User: The target is a bacterial DUF1893 domain-containing protein.

Target sequence: MNDLEQAKTLLQSGGYSCVLCKGERTHTSTERGVLPLVRILSENTHLSGFSAADRIVGKAAALLFCLIGVKEVYAPVMSRAAVEVLSAHGILSSYDTTVETIVNREGTGACPMEQAVRELDQPEAALEAVKRTLAELAKRKEGSLQ

Starting minibinder: QSPRKEMIQRFQAASPEERAEAVRALRAYVENGSEEALRTIRRRLGPLLDREELEQGARAFADTYFR

Modelled complex:
Amino acid sequence: MNDLEQAKTLLQSGGYSCVLCKGERTHTSTERGVLPLVRILSENTHLSGFSAADRIVGKAAALLFCLIGVKEVYAPVMSRAAVEVLSAHGILSSYDTTVETIVNREGTGACPMEQAVRELDQPEAALEAVKRTLAELAKRKEGSLQ
Amino acid sequence: QSPRKEMIQRFQAASPEERAEAVRALRAYVENGSEEALRTIRRRLGPLLDREELEQGARAFADTYFR
């Protein structure tokens, strides 16, 4: 079983949201959205050349996968912008279906991470925008609980 | 696989209001198996699916988007 097939199997049957594989090395997460990727980058976990499987890959996730330096990315749902970003950075992509937009969890509009990176093409800029957006969302959730 | 893909396509084509209704129905169906929720899911996301396909698709869709 090659690295991508192993990652897809763990994604589908293991209850994980994000899986990266290379040989015997496996990195898994159950965190939602882009959080698994932000954590990989913030902790300096070296996963260059890994094959990745994620549940939904939009432009934000694609740009973060570029920073990680993965070999390839599979997702059941991938946005067209993500396919273009991965292709532009030499990363192979595969998917069950493409979509024009990644919608928010309520279905009412665009995903906040996708909005934050809409006009960005540089992976480093995308990481900064994603971090800022996550911090802003965390502040609003904390404030509304008070 | 095929029921999930069909539901995703209909979801993407729906209005924001219709998508929000579908999301609420999907969450309710997964949480408690509501027949009313399943009827809404059929109407919005899978009008041509039989019951087995509809239930399979709804669970797969929710696993992809809400897990």

Reply: Every structure and outcome here reflects a computed prediction of the interface, not a laboratory measurement.

User: Binder R19, in helix 2, lies against target V103 and G107 and hydrogen-bonds to the G107 backbone. What does R19→H do?

Reply: Predicted binding is far weaker, and the variant cannot be reliably placed on the target. Histidine probably lacks the reach to lie along that loop and bond to its backbone. The starting design remains the incumbent.

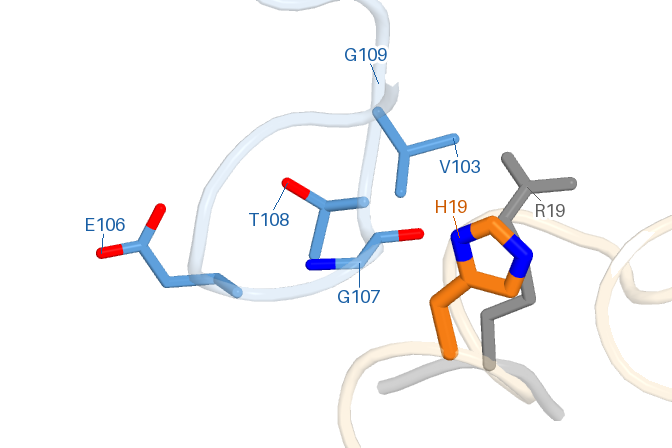
R19→H near target V103, G107 and T108, with the old side chain gray, the new one orange and target residues blue. Throughout, dashed lines are the polar contacts of just the one model drawn; the discussion ignores those that don't recur across predictions.

User: Binder Q12 touches target V99 and hydrogen-bonds to the T101 backbone. Binder R27 bonds to the backbone of target R105, despite their like charges. What about Q12→Y + R27→Q?

Reply: The pair ranks far lower, with no dependable binding geometry. Both hydrogen bonds may be disrupted, but neither mutation can be blamed individually.

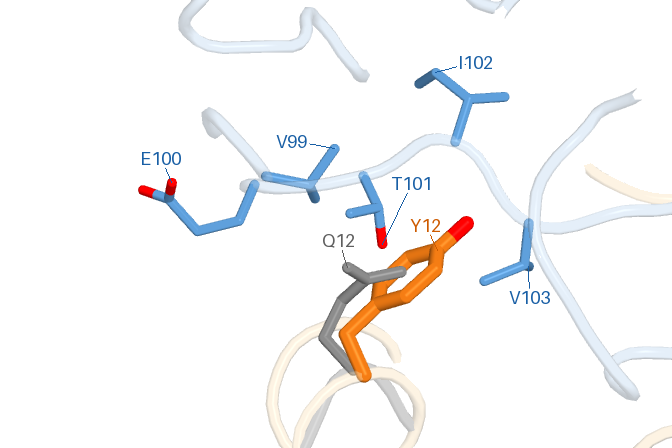
Q12→Y beside target V99, T101 and V103.

User: Binder R67, at the chain's end, rests against the similarly charged target R55 and bonds to it through its own backbone. How does Q12→R + R67→W fare?

Reply: Predicted affinity is much lower, and no convincing complex emerges. Losing glutamine's hydrogen bond or accommodating a bulky tryptophan could each be responsible.

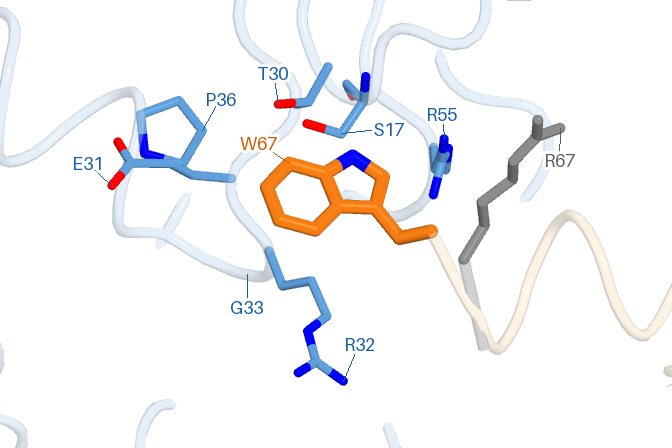
R67→W near target R32 and R55.

User: Binder F11, in helix 1, sits against target V103. What happens with F11→Q?

Reply: It ranks far below the incumbent, and its placement is uncertain. A polar amide is probably a poor substitute for an aromatic ring covering a nonpolar valine.

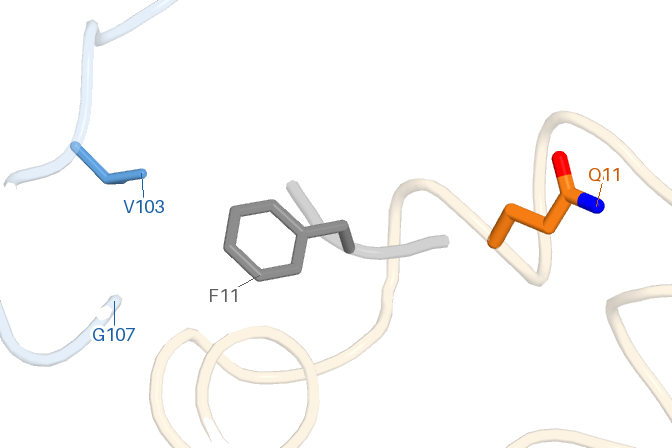
F11→Q with target V103 and G107.

User: And V23→Y, where the binder's helix 2 meets target E106?

Reply: Predicted binding is much weaker, with no trustworthy arrangement to inspect. A compact valine may fit beside this target loop where a tyrosine ring would crowd it.

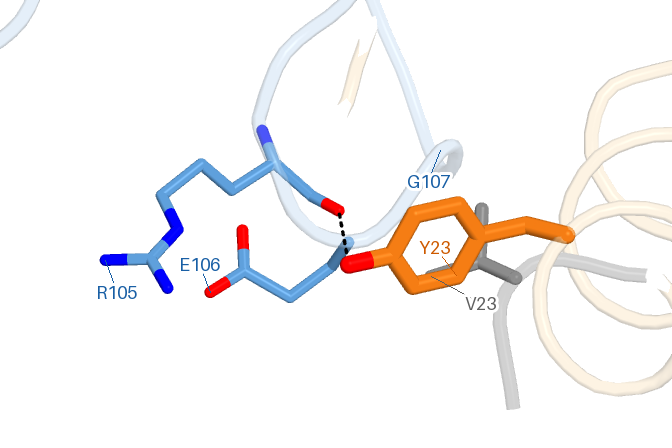
V23→Y beside target R105, E106 and G107.

User: Binder T64, in helix 4, touches target I56. What does T64→I give?

Reply: Predicted binding is stronger, and this variant becomes the incumbent. I64 keeps the contact with target I56 and adds P76, while binder I8 gains target V77. Isoleucine retains threonine's branching but has no hydroxyl, which likely suits this hydrophobic patch.

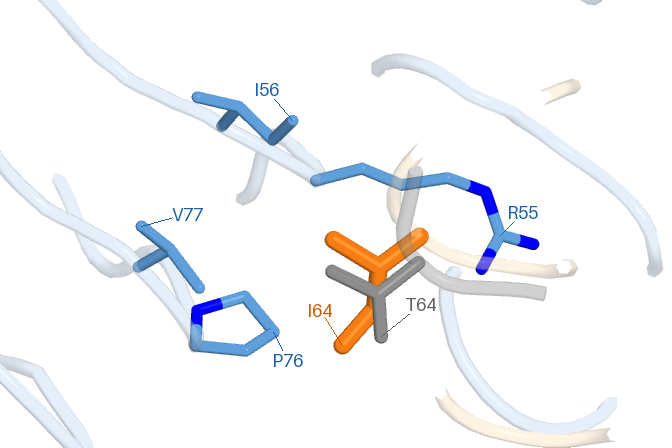
T64→I among target I56, P76 and V77.

User: In that incumbent, the backbone of binder F66 hydrogen-bonds to target R105. What about F66→D?

Reply: The variant ranks far lower and has no well-defined position on the target. Although an acid near arginine looks attractive, the existing bond uses the main chain. Aspartate favors helices poorly and removes nonpolar bulk, so it may unsettle the end of helix 4.

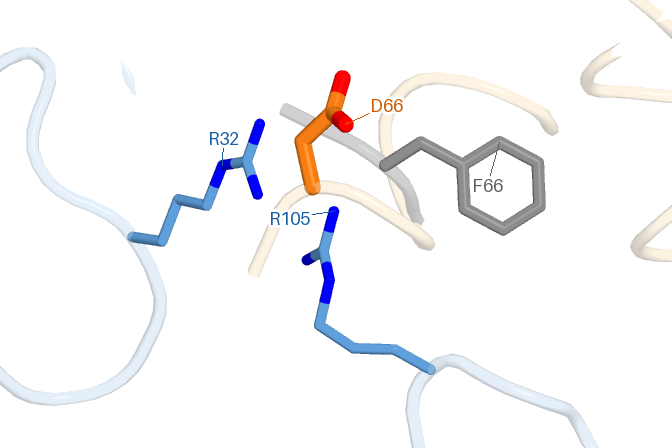
F66→D near target R32 and R105.

User: Binder I8, in helix 1, contacts target V77 and T97. How does I8→L compare?

Reply: Predicted affinity is lower. L8 still touches target T97 but trades V77 for V99. Leucine branches farther from the backbone, which may steer it away from a useful contact with V77.

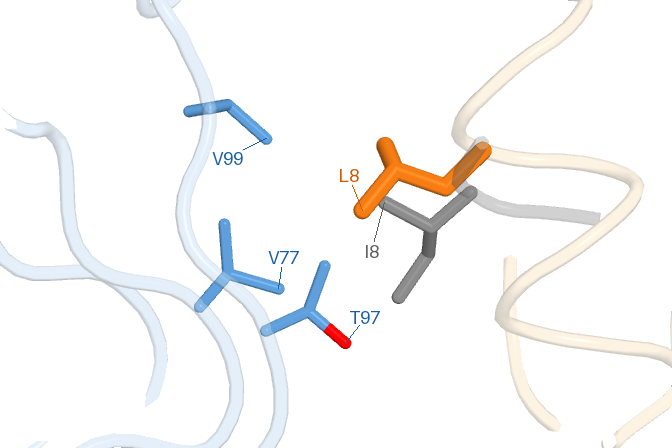
I8→L with target V77, T97 and V99.

User: Binder Q12 still meets target V99 and T101. Binder R67 now touches target G15 and R55 and bonds to the G15 backbone. What about Q12→V + R67→G?

Reply: This ranks lower, and the modelled complex is unreliable. Neither replacement can form a side-chain hydrogen bond, a plausible cost, though their effects cannot be separated.

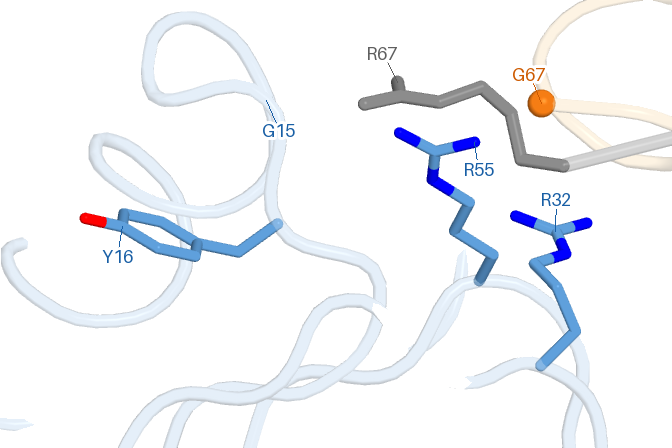
R67→G near target G15, R32 and R55.

User: Returning to binder I8, against target V77 and T97, what does I8→V do?

Reply: Predicted affinity is higher, so V8 joins I64 in the incumbent. V8 keeps target V77 and loses T97, so the contacts alone do not explain the gain. Perhaps a smaller side chain with the same branching lets helix 1 settle more comfortably.

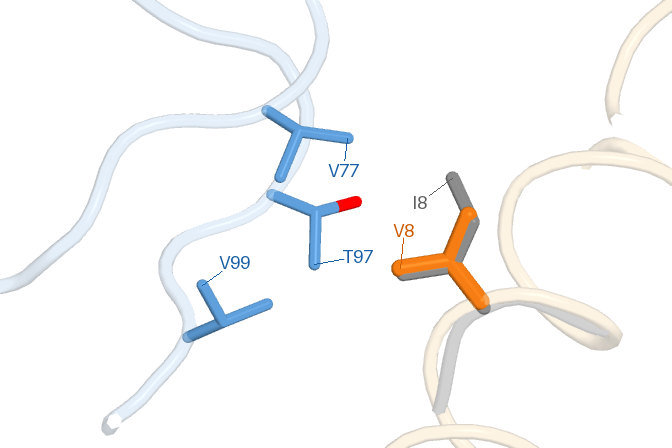
I8→V with target V77, T97 and V99.

User: What about F66→L, at the binder position whose backbone bonds to target R105?

Reply: It ranks higher and is carried forward. L66 preserves that bond, and neighboring binder Y65 gains contact with target V77. Unlike aspartate, leucine is nonpolar and favors helices, so it may help seat helix 4.

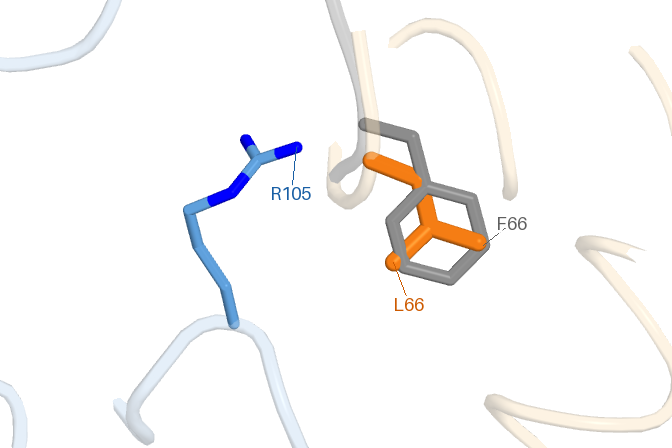
F66→L beside target R105.

User: Binder Q12 touches target V99 and bonds to the T101 backbone. How does Q12→M fare by itself?

Reply: Predicted binding is weaker. M12 touches target V99 and V103 but loses the hydrogen bond. Elsewhere, binder D63 gains a salt bridge to target R55, while binder Y65 loses target V77 and binder R67 loses its backbone bond to R55. Extra nonpolar contact apparently cannot replace glutamine's polar anchor.

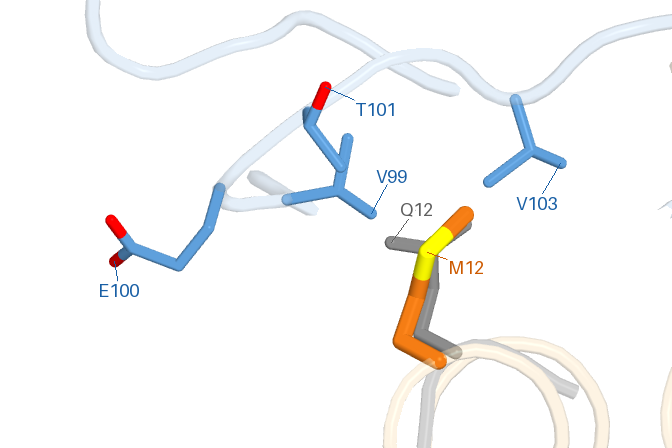
Q12→M among target V99, T101 and V103.

User: Binder V8 touches target V77, and the backbone of binder D63 bonds to target R55. What happens with V8→I + D63→M?

Reply: The variant ranks lower. I8 regains target T97 and M63 keeps the backbone bond, but binder L66 and R67 lose theirs to target R105 and R55, respectively. This fits the earlier preference for V8, although D63→M may contribute.

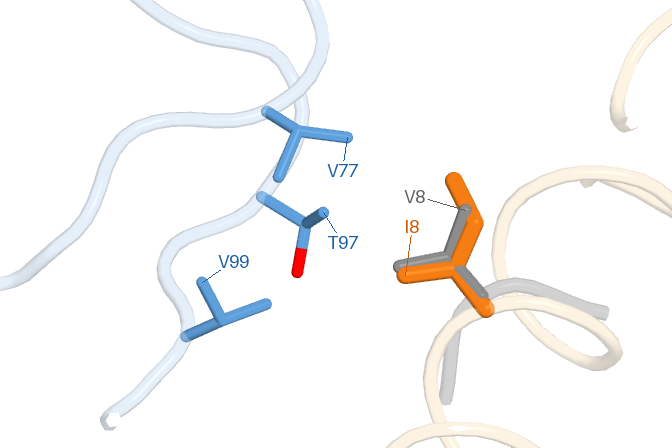
V8→I with target V77, T97 and V99.

User: Binder R4, in helix 1, forms a salt bridge with target D96. What does R4→E do?

Reply: Predicted affinity is far lower, with no credible bound arrangement. The mutation puts a negative charge near the target's aspartate, so repulsion is a likely cause.

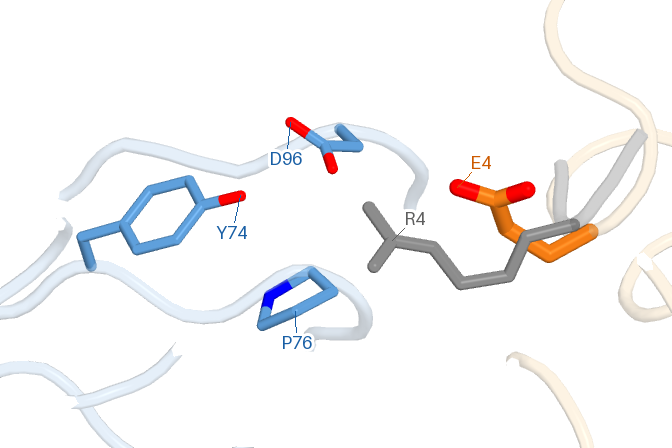
R4→E near target Y74, P76 and D96.

User: Binder Y65 lies against target I56 and V77. What about Y65→L?

Reply: It ranks much lower, and the prediction does not settle on a binding mode. Hydrophobicity alone seems insufficient here, and tyrosine's broad ring may be needed to span both residues.

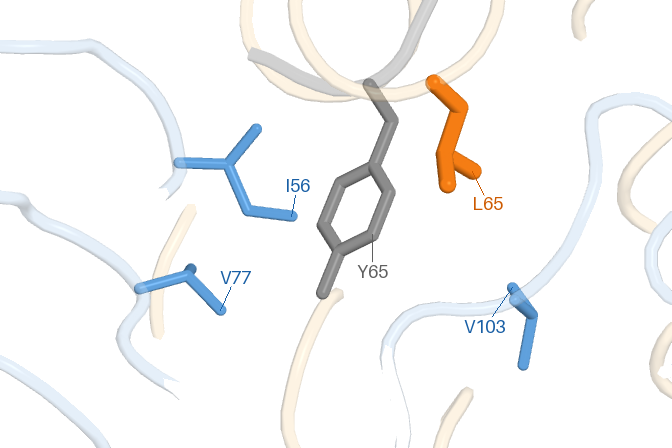
Y65→L with target I56, V77 and V103.

User: Binder R4 pairs with target D96, while binder L48 sits in a loop without consistent target contact. How does R4→L + L48→T do?

Reply: Predicted binding is stronger, and both mutations enter the incumbent. L4 only grazes target P76 and D96, and T48 makes no lasting contact. Binder K5 and V8 gain contact with target T97, and binder Q9 hydrogen-bonds to it, while binder D63 and R67 lose their backbone bonds to target R55.

Helix 1 may sit better along the target strand, though neither mutation can take sole credit. The salt bridge appears dispensable here, suggesting that R4→E suffers more from its added negative charge than from losing that pairing.

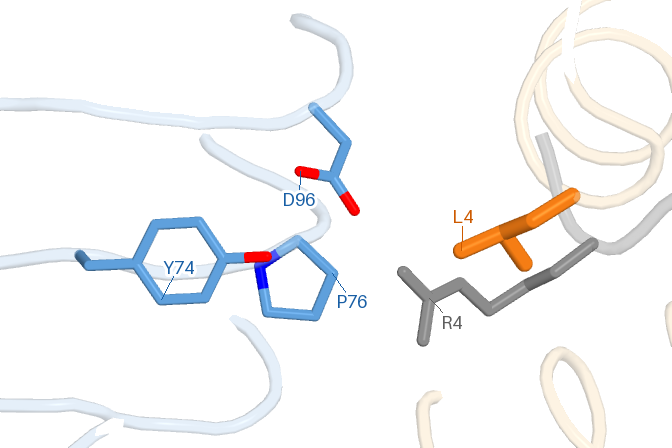
R4→L near target Y74, P76 and D96.

User: Binder Y29, in helix 2, has no persistent target contact. What does Y29→F change?

Reply: Predicted affinity is essentially unchanged, and the incumbent keeps Y29. F29 also stays out of the interface, so the hydroxyl probably matters little.

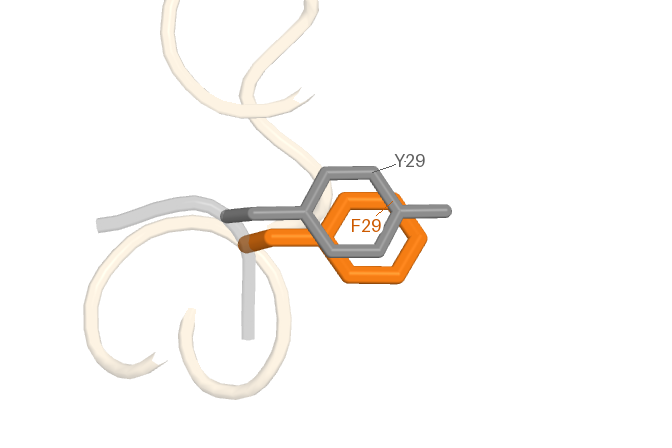
Y29→F, with no target residue close enough to draw.

User: Which design is best overall, and what does this target want from a binder?

Reply: The best design carries R4→L + I8→V + L48→T + T64→I + F66→L. It ranks far higher than the start, and its interface is predicted with confidence.

Final sequence: QSPLKEMVQRFQAASPEERAEAVRALRAYVENGSEEALRTIRRRLGPTLDREELEQGARAFADIYLR

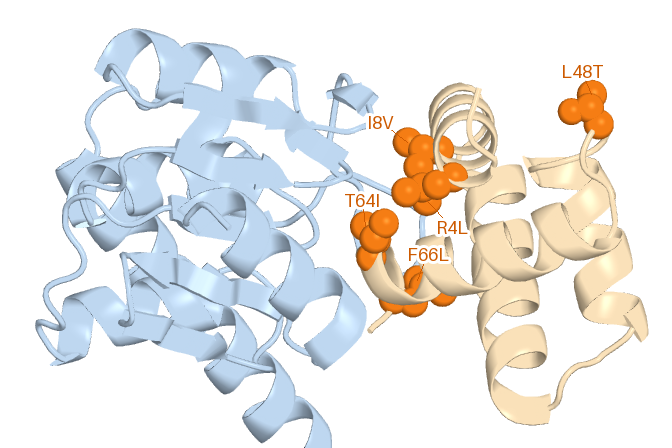
The whole final complex, with the target pale blue, the binder pale orange and side chains that differ from the start as orange spheres.

The predictions favor nonpolar coverage of target I56, P76 and V77 by helix 4, with isoleucine at binder position 64 and tyrosine at 65. Leucine is preferred at binder position 66, whose backbone bonds to target R105. Nearby, binder D63 forms a salt bridge with target R55, and binder R67 bonds to target G15, R32 and R105, though neither position is varied alone.

On helix 1, they favor a small branched V8 against target V77 and T97, an aromatic F11 against target V103, and Q12 for its bond to the target's T101 backbone. On helix 2, they favor a long R19 reaching the backbone of target G107 and a compact V23 beside target E106. Binder position 4 can give up its salt bridge, at least as leucine alongside T48.

On the binder, the predictions argue against acidic residues at 4 or 66, leucine at 8 or 65, a polar amide at 11, loss of glutamine at 12, a shorter histidine at 19 and a bulky ring at 23.